The target is the C-terminal domain of an L-amino acid ligase from Pseudomonadota, and the sequence shown may be only one domain of the protein. These enzymes use ATP to join amino acids. The binder is a 63-residue minibinder. All structures and outcomes here are calculated, not measured, so whether any design really binds is unknown.

Target sequence: MSITLEELILRHALNEPVALSASREGAGVMMIPIPRRGIYRGVRNLGSALEVPGITGIRITAQAGQIIAPPPDGASYLGFIFSLCANPAEAEMALRLAHTRLLFDIQPEYKVQESISEH

Starting binder sequence: QIFFESLSGDGSLNLKEMHLSPKELEKIIEEFKELKKEEPEFAKILERFLKALEQKLKQIKSQ

Backbone model:
Amino acid sequence: MSITLEELILRHALNEPVALSASREGAGVMMIPIPRRGIYRGVRNLGSALEVPGITGIRITAQAGQIIAPPPDGASYLGFIFSLCANPAEAEMALRLAHTRLLFDIQPEYKVQESISEH
Amino acid sequence: QIFFESLSGDGSLNLKEMHLSPKELEKIIEEFKELKKEEPEFAKILERFLKALEQKLKQIKSQ
């Protein structure tokens, strides 16, 4: 909505680009941690995560059906989140917020319900 | 739980909460190079990170 009329008028009237991000000094990347062992099935809420101000992209590198595990047993990450903000602190906050919005579908490799003796 | 931040001016990279082995760093660099080819819209930000990561790798290997 705001980019059609108000933003175009402001850019035209001032004859300058909307380049607020061009002066920004914080860029970030997060390697998305693997939260638990299992079979990766997918991710939800990607759109909501991308709407976080400062997020420039999200790339999930895990493949559906891939068996994943946290270190030390497996790979280090599921993908990347990128940000570009006015300063490093904002870049970090954007990454953390976007990360909290992502919901990963990870199914157990085996049934967990039978070893009752662990507690 | 690993963050990279590129500060203004010289484009230096601060590796927060990360202790990367040379092997892990090489893997990330390879993945960013592939992503840059696949996603032109990420090219600028990836070039900044690639430059910083390759510099970091060179520093680690000279130790």

Where does the binder sit? It covers a patch built from three target strands (G26 to M31, T56 to R59, F80 to L84), a helix running from P88 to R96, and loop residues E25, P33, S76 and Y77. Much of the patch is greasy, with charges at E25, R59, E92 and R96. The binder meets it with an N-terminal strand and two helices. Each variant below is compared with the working design, the best one so far.

## Trial 1: E5R/F42L/F49Y

What if three contact residues change at once? In the starting design, strand residue E5 lies against the target's P88, with its negative charge near E92. On the second helix, F42 rests on G57, and F49 covers A27, G28, V29 and F82.

Prediction: the variant underperforms in silico, and the starting design stays in place. The model gives no reliable placement, so the new contacts can't be read. On charge alone R5 should suit E92 better than glutamate, so the result is unexplained, and no single swap can be blamed.

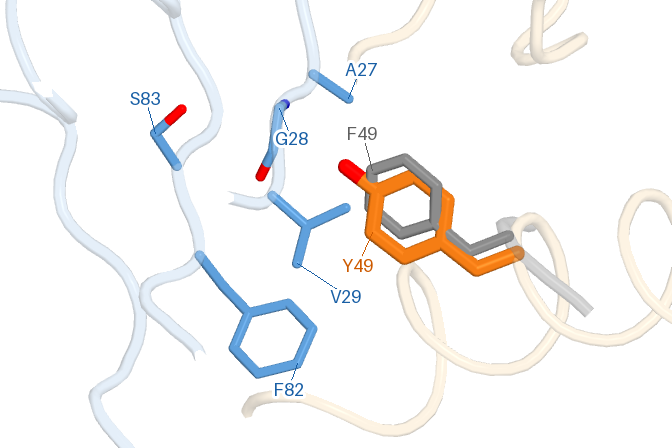
Close-up of F49Y, with the old side chain gray, the new one orange and target residues A27, G28, V29, F82 and S83 blue. Each close-up shows one of several predicted models, with close polar atoms joined by dashes; the description keeps to bonds found in a majority of the models.

## Trial 2: Q1M/L46F

Can more hydrophobic bulk help at the binder's first residue and in its second helix? Q1 only skirts the target's M30, M31 and P33, while L46 sits against F82.

Prediction: the pair is predicted to be deleterious, and the working design is unchanged. Again the pose is too uncertain to show new contacts. One possible reason is that phenylalanine is too large for the space leucine fills beside F82, but the two swaps aren't separated.

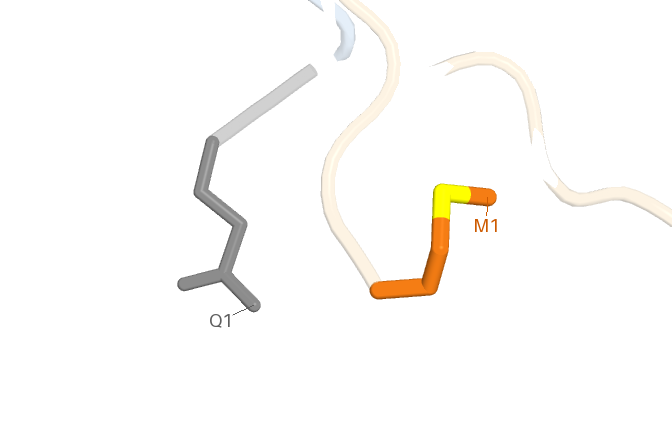
Close-up of Q1M laid onto the earlier design's pose, with no target residue close enough to be drawn.

## Trial 3: F4M/E31R

What follows from swapping a strand aromatic and a helix acid? F4 pairs backbone to backbone with V29, and its ring covers V29 and M31. E31, on the first helix, hydrogen-bonds to Y77 and lies against it.

Prediction: this variant underperforms in silico and is not carried forward. Its interface isn't modelled reliably. E31R reverses the charge beside Y77, which may cost the hydrogen bond, though F4M could matter just as much.

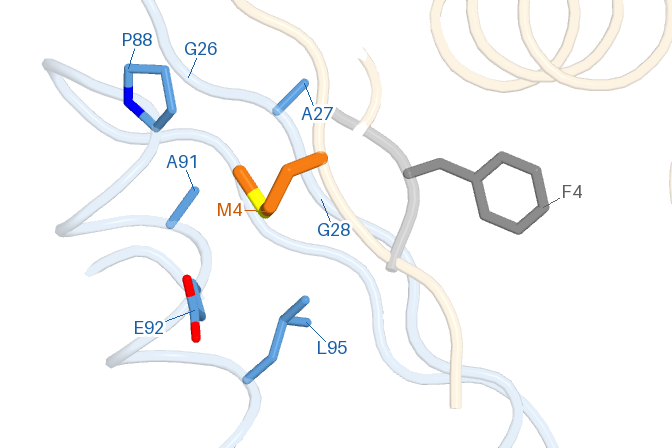
Close-up of F4M, with target residues G26, A27, G28, P88, A91, E92 and L95.

## Trial 4: M18F/R48A/F49V

Does the interface accept a larger loop residue together with two smaller helix residues? M18 is only loosely near M31, and R48 loosely near A27 and L84. F49 covers A27, G28, V29 and F82.

Prediction: the combination is predicted to be deleterious, so the working design stays. No dependable pose shows what the new residues touch. Valine is much smaller than phenylalanine and probably covers less of that surface, but the other swaps may contribute.

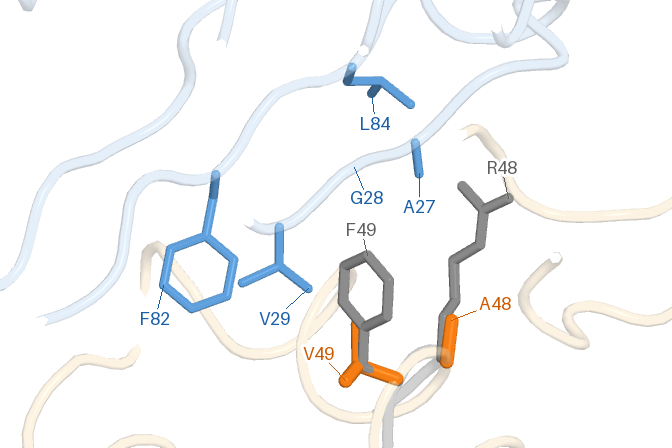
Close-up of F49V and R48A laid onto the earlier design's pose, with target residues A27, G28, V29, F82 and L84.

## Trial 5: F42L

What does F42L do alone? The old phenylalanine, on the second helix, rests on G57.

Prediction: the swap outperforms in silico and becomes the working design. L42 now contacts T56 and F82. The gain comes despite losses elsewhere: K16 gives up its salt bridge with E92, and F49 no longer reaches F82. The smaller, flexible leucine probably fits this spot better than a rigid ring.

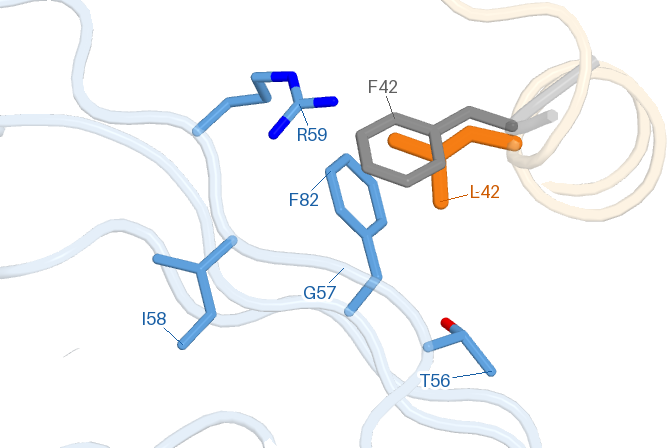
Close-up of F42L, with target residues T56, G57, I58, R59 and F82.

## Trial 6: F4Y/E39Y/F49Y

Can three tyrosines serve here? F4 pairs through its backbone with V29 and covers V29 and M31. E39, in the loop between the helices, forms a salt bridge with R59. F49 covers A27, G28 and V29.

Prediction: strongly deleterious, and the variant is dropped. The pose is unreliable, so the tyrosines' contacts are unknown. E39Y removes the negative charge that paired with R59, a likely cost, though its share can't be measured here.

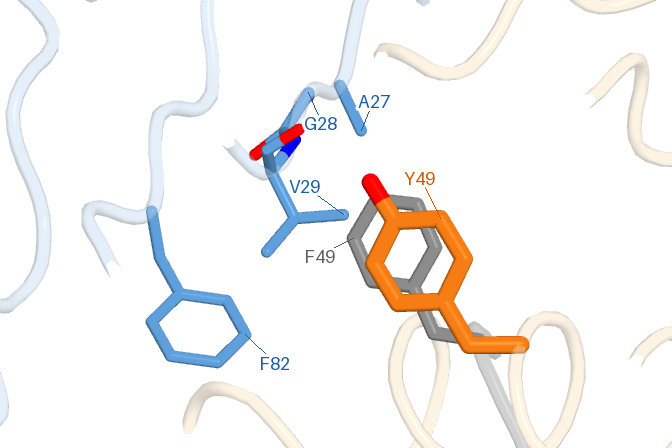
Close-up of F49Y, with target residues A27, G28, V29 and F82.

## Trial 7: E5F/S6L/E39D

What if the strand becomes greasier while the loop acid gets shorter? E5 is loosely near A27 and P88, S6 pairs through its backbone with A27, and E39 bridges to R59.

Prediction: the variant outperforms in silico and is carried forward. F5 now pairs through its backbone with V29 and covers V29 and M31, L6 lies against E92, and D39 keeps the salt bridge. The strand's pairing has moved along by one residue: F3 takes over from I2 at M31, and F5 from F4 at V29, while F4 turns to M30 and L95. The added hydrophobic surface against V29 and M31 probably helps, but the three swaps are not separated.

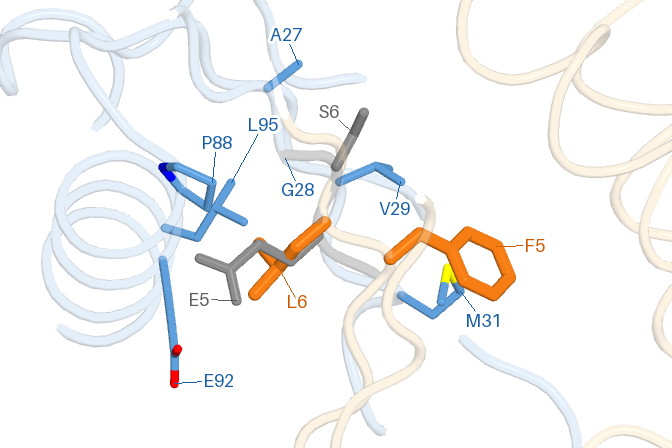
Close-up of E5F and S6L, the old binder laid onto the new pose, with target residues A27, G28, V29, M31, P88, E92 and L95.

## Trial 8: F4L/F32N/L42T

How much does the design depend on its greasy side chains? F4 touches M30, E92, L95 and R96. F32, on the first helix, covers V29, F80 and F82, and L42 lies against R59 and F82.

Prediction: this variant underperforms in silico by a wide margin, leaving the working design as it was. L4 keeps M30, E92 and L95, but N32 and T42 make only marginal contact. The whole pose shifts, and E31 trades its bond with Y77 for bonds with S76. Polar N32 and T42 probably suit the phenylalanines F80 and F82 poorly.

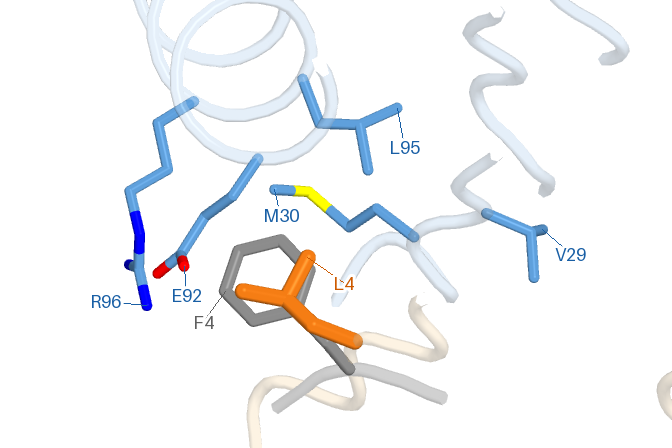
Close-up of F4L, the old binder laid onto the new pose, with target residues V29, M30, E92, L95 and R96.

## Trial 9: F3Y/D39L/F49Y

What do two tyrosines and the loss of a loop charge do? F3 pairs through its backbone with M31 and covers it, D39 bridges to R59, and F49 covers A27, G28 and V29.

Prediction: strongly deleterious, and not kept. Y3 holds the old contacts. Y49 gains a side-chain hydrogen bond to the backbone of G28 but leaves A27. L39 touches nothing steadily, although E38 picks up the salt bridge with R59. L42 loses R59, and I45 loses F82. These modest changes don't clearly account for so large a drop.

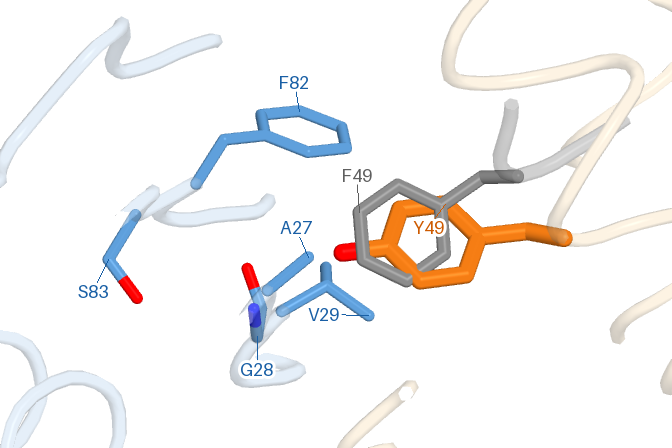
Close-up of F49Y, with target residues A27, G28, V29, F82 and S83.

## Trial 10: L35Q

Can a polar side chain replace L35? This first-helix leucine lies against R59 and F82.

Prediction: the single swap is strongly deleterious, and the working design remains. Q35 touches F80 instead, losing both R59 and F82, while F32 gains M31. Polar glutamine is probably a poor partner for greasy F82.

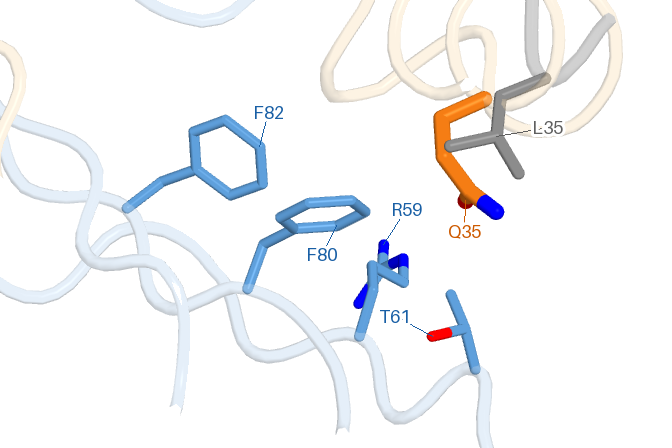
Close-up of L35Q, with target residues R59, T61, F80 and F82.

## Trial 11: I2G/E31D

What if the N-terminal loop is trimmed and a helix acid shortened? I2 contacts M30 and H99. E31 hydrogen-bonds to Y77 and lies against Y77 and F80.

Prediction: beneficial, so both swaps enter the working design. G2 sits only loosely near M30, M31 and P33, while D31 keeps every contact E31 had. Nothing in these contacts explains the gain.

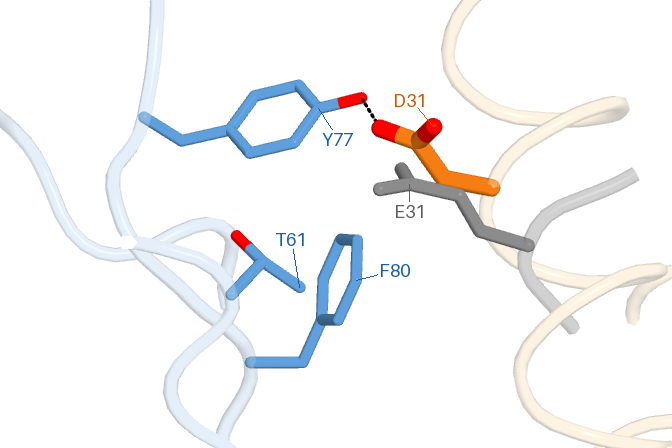
Close-up of E31D, with target residues T61, Y77 and F80.

## Trial 12: F4S

Is the aromatic ring at position 4 needed? F4 lies against M30, L95 and R96.

Prediction: neutral, with no meaningful difference, so F4 stays. S4 has only faint contact with V29, M30, M31 and L95, and E17 loses its salt bridge with R96 while also moving away from like-charged E92. Easing that repulsion may offset some of the lost contact.

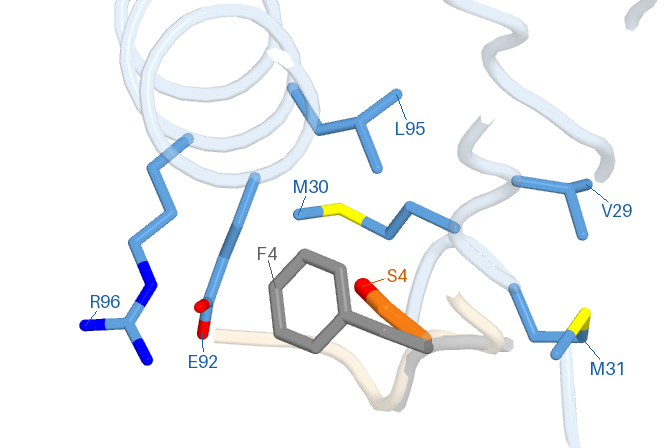
Close-up of F4S, with target residues V29, M30, M31, E92, L95 and R96.

## Trial 13: F3W/S8V/L42T

Can a larger strand aromatic and a greasier strand end go with a smaller helix residue? F3 pairs through its backbone with M31 and covers M31 and S76. S8 is loosely near E25 and P88, and L42 lies against R59 and F82.

Prediction: the variant underperforms in silico and is set aside. W3 keeps the backbone pairing but not the side-chain contacts, V8 settles against P88, and T42 has no steady contact. Threonine, shorter and more polar than leucine, probably gives up useful cover at F82, though W3 may also contribute.

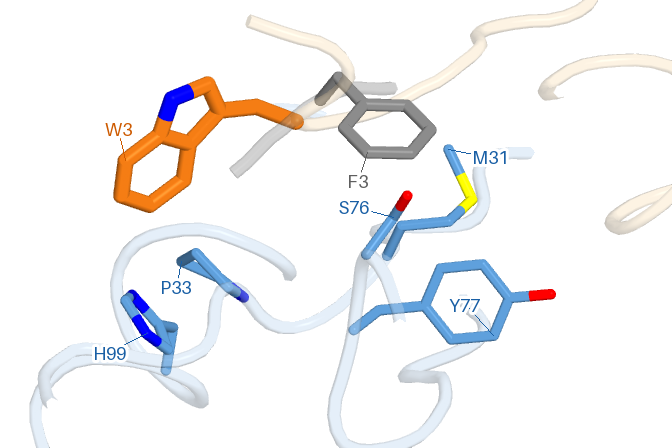
Close-up of F3W, with target residues M31, P33, S76, Y77 and H99.

## Trial 14: L42W/R48W/F49L

What if the second helix gains two tryptophans and loses a phenylalanine? L42 lies against R59 and F82, R48 is loosely near A27 and L84, and F49 covers A27, G28 and V29.

Prediction: strongly deleterious, with the working design unchanged. W42 contacts T56 and F82, W48 finds no steady partner, L49 keeps only V29, and I45 loses F82. The smaller L49 probably covers too little, but the swaps can't be ranked.

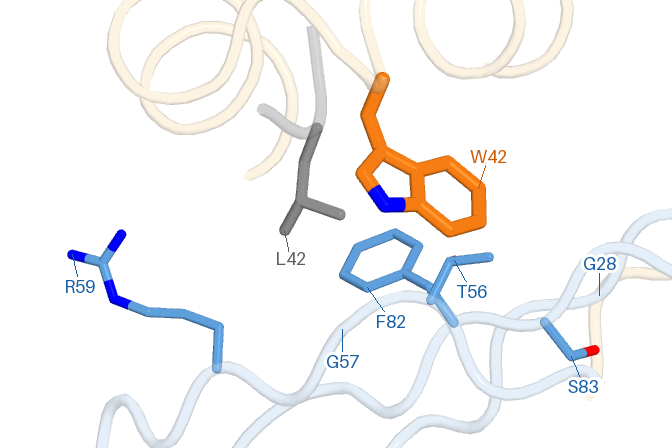
Close-up of L42W, with target residues G28, T56, G57, R59, F82 and S83.

## Trial 15: Q1S/F4L/L15G

Does position 4 accept leucine alongside two changes at the edge? F4 lies against M30, L95 and R96, Q1 is only near P33, and L15, on the second strand, has no steady contact.

Prediction: the variant outperforms in silico and becomes the working design. L4 holds M30 and L95 and adds E92 in place of R96. S1 stays loosely near P33, and G15 still touches nothing. E17 also moves away from like-charged E92, which may help, but no swap is isolated.

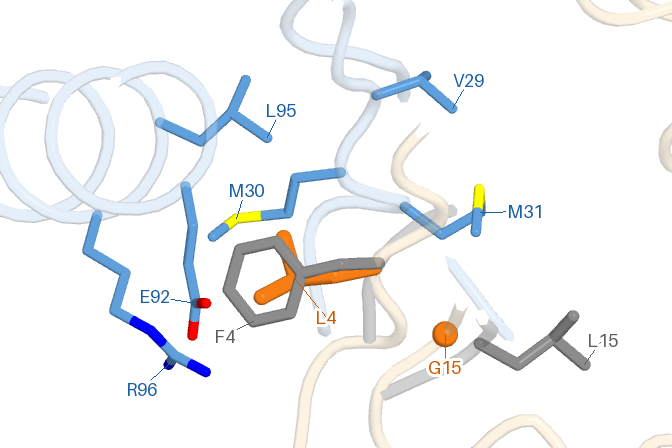
Close-up of F4L and L15G, with target residues V29, M30, M31, E92, L95 and R96.

## Trial 16: L7H/D10E/L35I

Do three conservative-looking swaps pass? L7 pairs through its backbone with A27, D10 has no steady contact, and L35 lies against R59, F80 and F82.

Prediction: deleterious, so the working design stands. H7 keeps the backbone pairing and E10 still touches nothing, but I35 loses F82. Isoleucine's different branching may be why, though L7H could also matter.

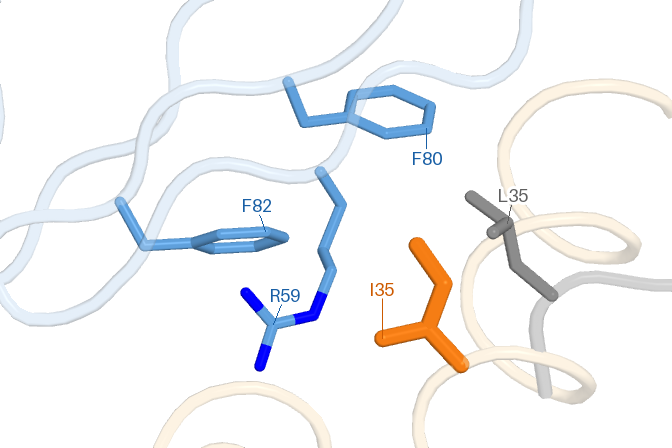
Close-up of L35I, with target residues R59, F80 and F82.

## The overall best

Which design comes out on top? It is the Q1S/F4L/L15G variant, which strongly outperforms the starting design in silico and has a confidently modelled interface.

Final binder sequence: SGFLFLLSGDGSLNGKEMHLSPKELEKIIEDFKELKKEDPELAKILERFLKALEQKLKQIKSQ

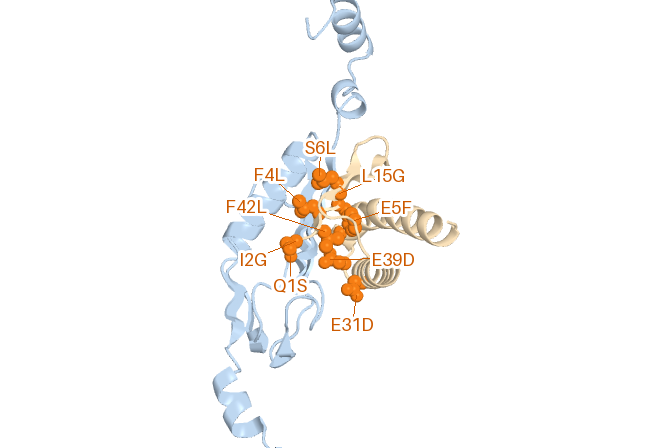
The whole final complex, with the target pale blue, the binder pale orange and the side chains that differ from the start shown as orange spheres.

## What this target wants from a binder

Which positions carry the interface? On the strand, F3, F5 and L7 pair through their backbones with M31, V29 and A27, while L4 and L6 turn toward the target helix around E92 and L95. On the helices, F32, L35, L42, I45, L46 and F49 cover the greasy strands.

What side chains do they need? The predictions favor leucine at 35 and 42, the best-supported choices: L35Q and F42L were each tried alone. They also favor phenylalanine at 49, where tyrosine, valine and leucine all appear only in losing combinations. Position 4 is more forgiving, since serine is neutral there and leucine appears in both a winning and a losing variant.

Where do charges belong? At the edges: D39 facing R59, K16 facing E92, R48 facing E25, and D31 hydrogen-bonded to Y77.

What should be avoided? The predictions disfavor polar residues facing F80 and F82, and give no support to tyrosine at 49 or to replacing the acid at 39. The evidence on 39 and 49 comes only from combined swaps, so it is suggestive rather than settled.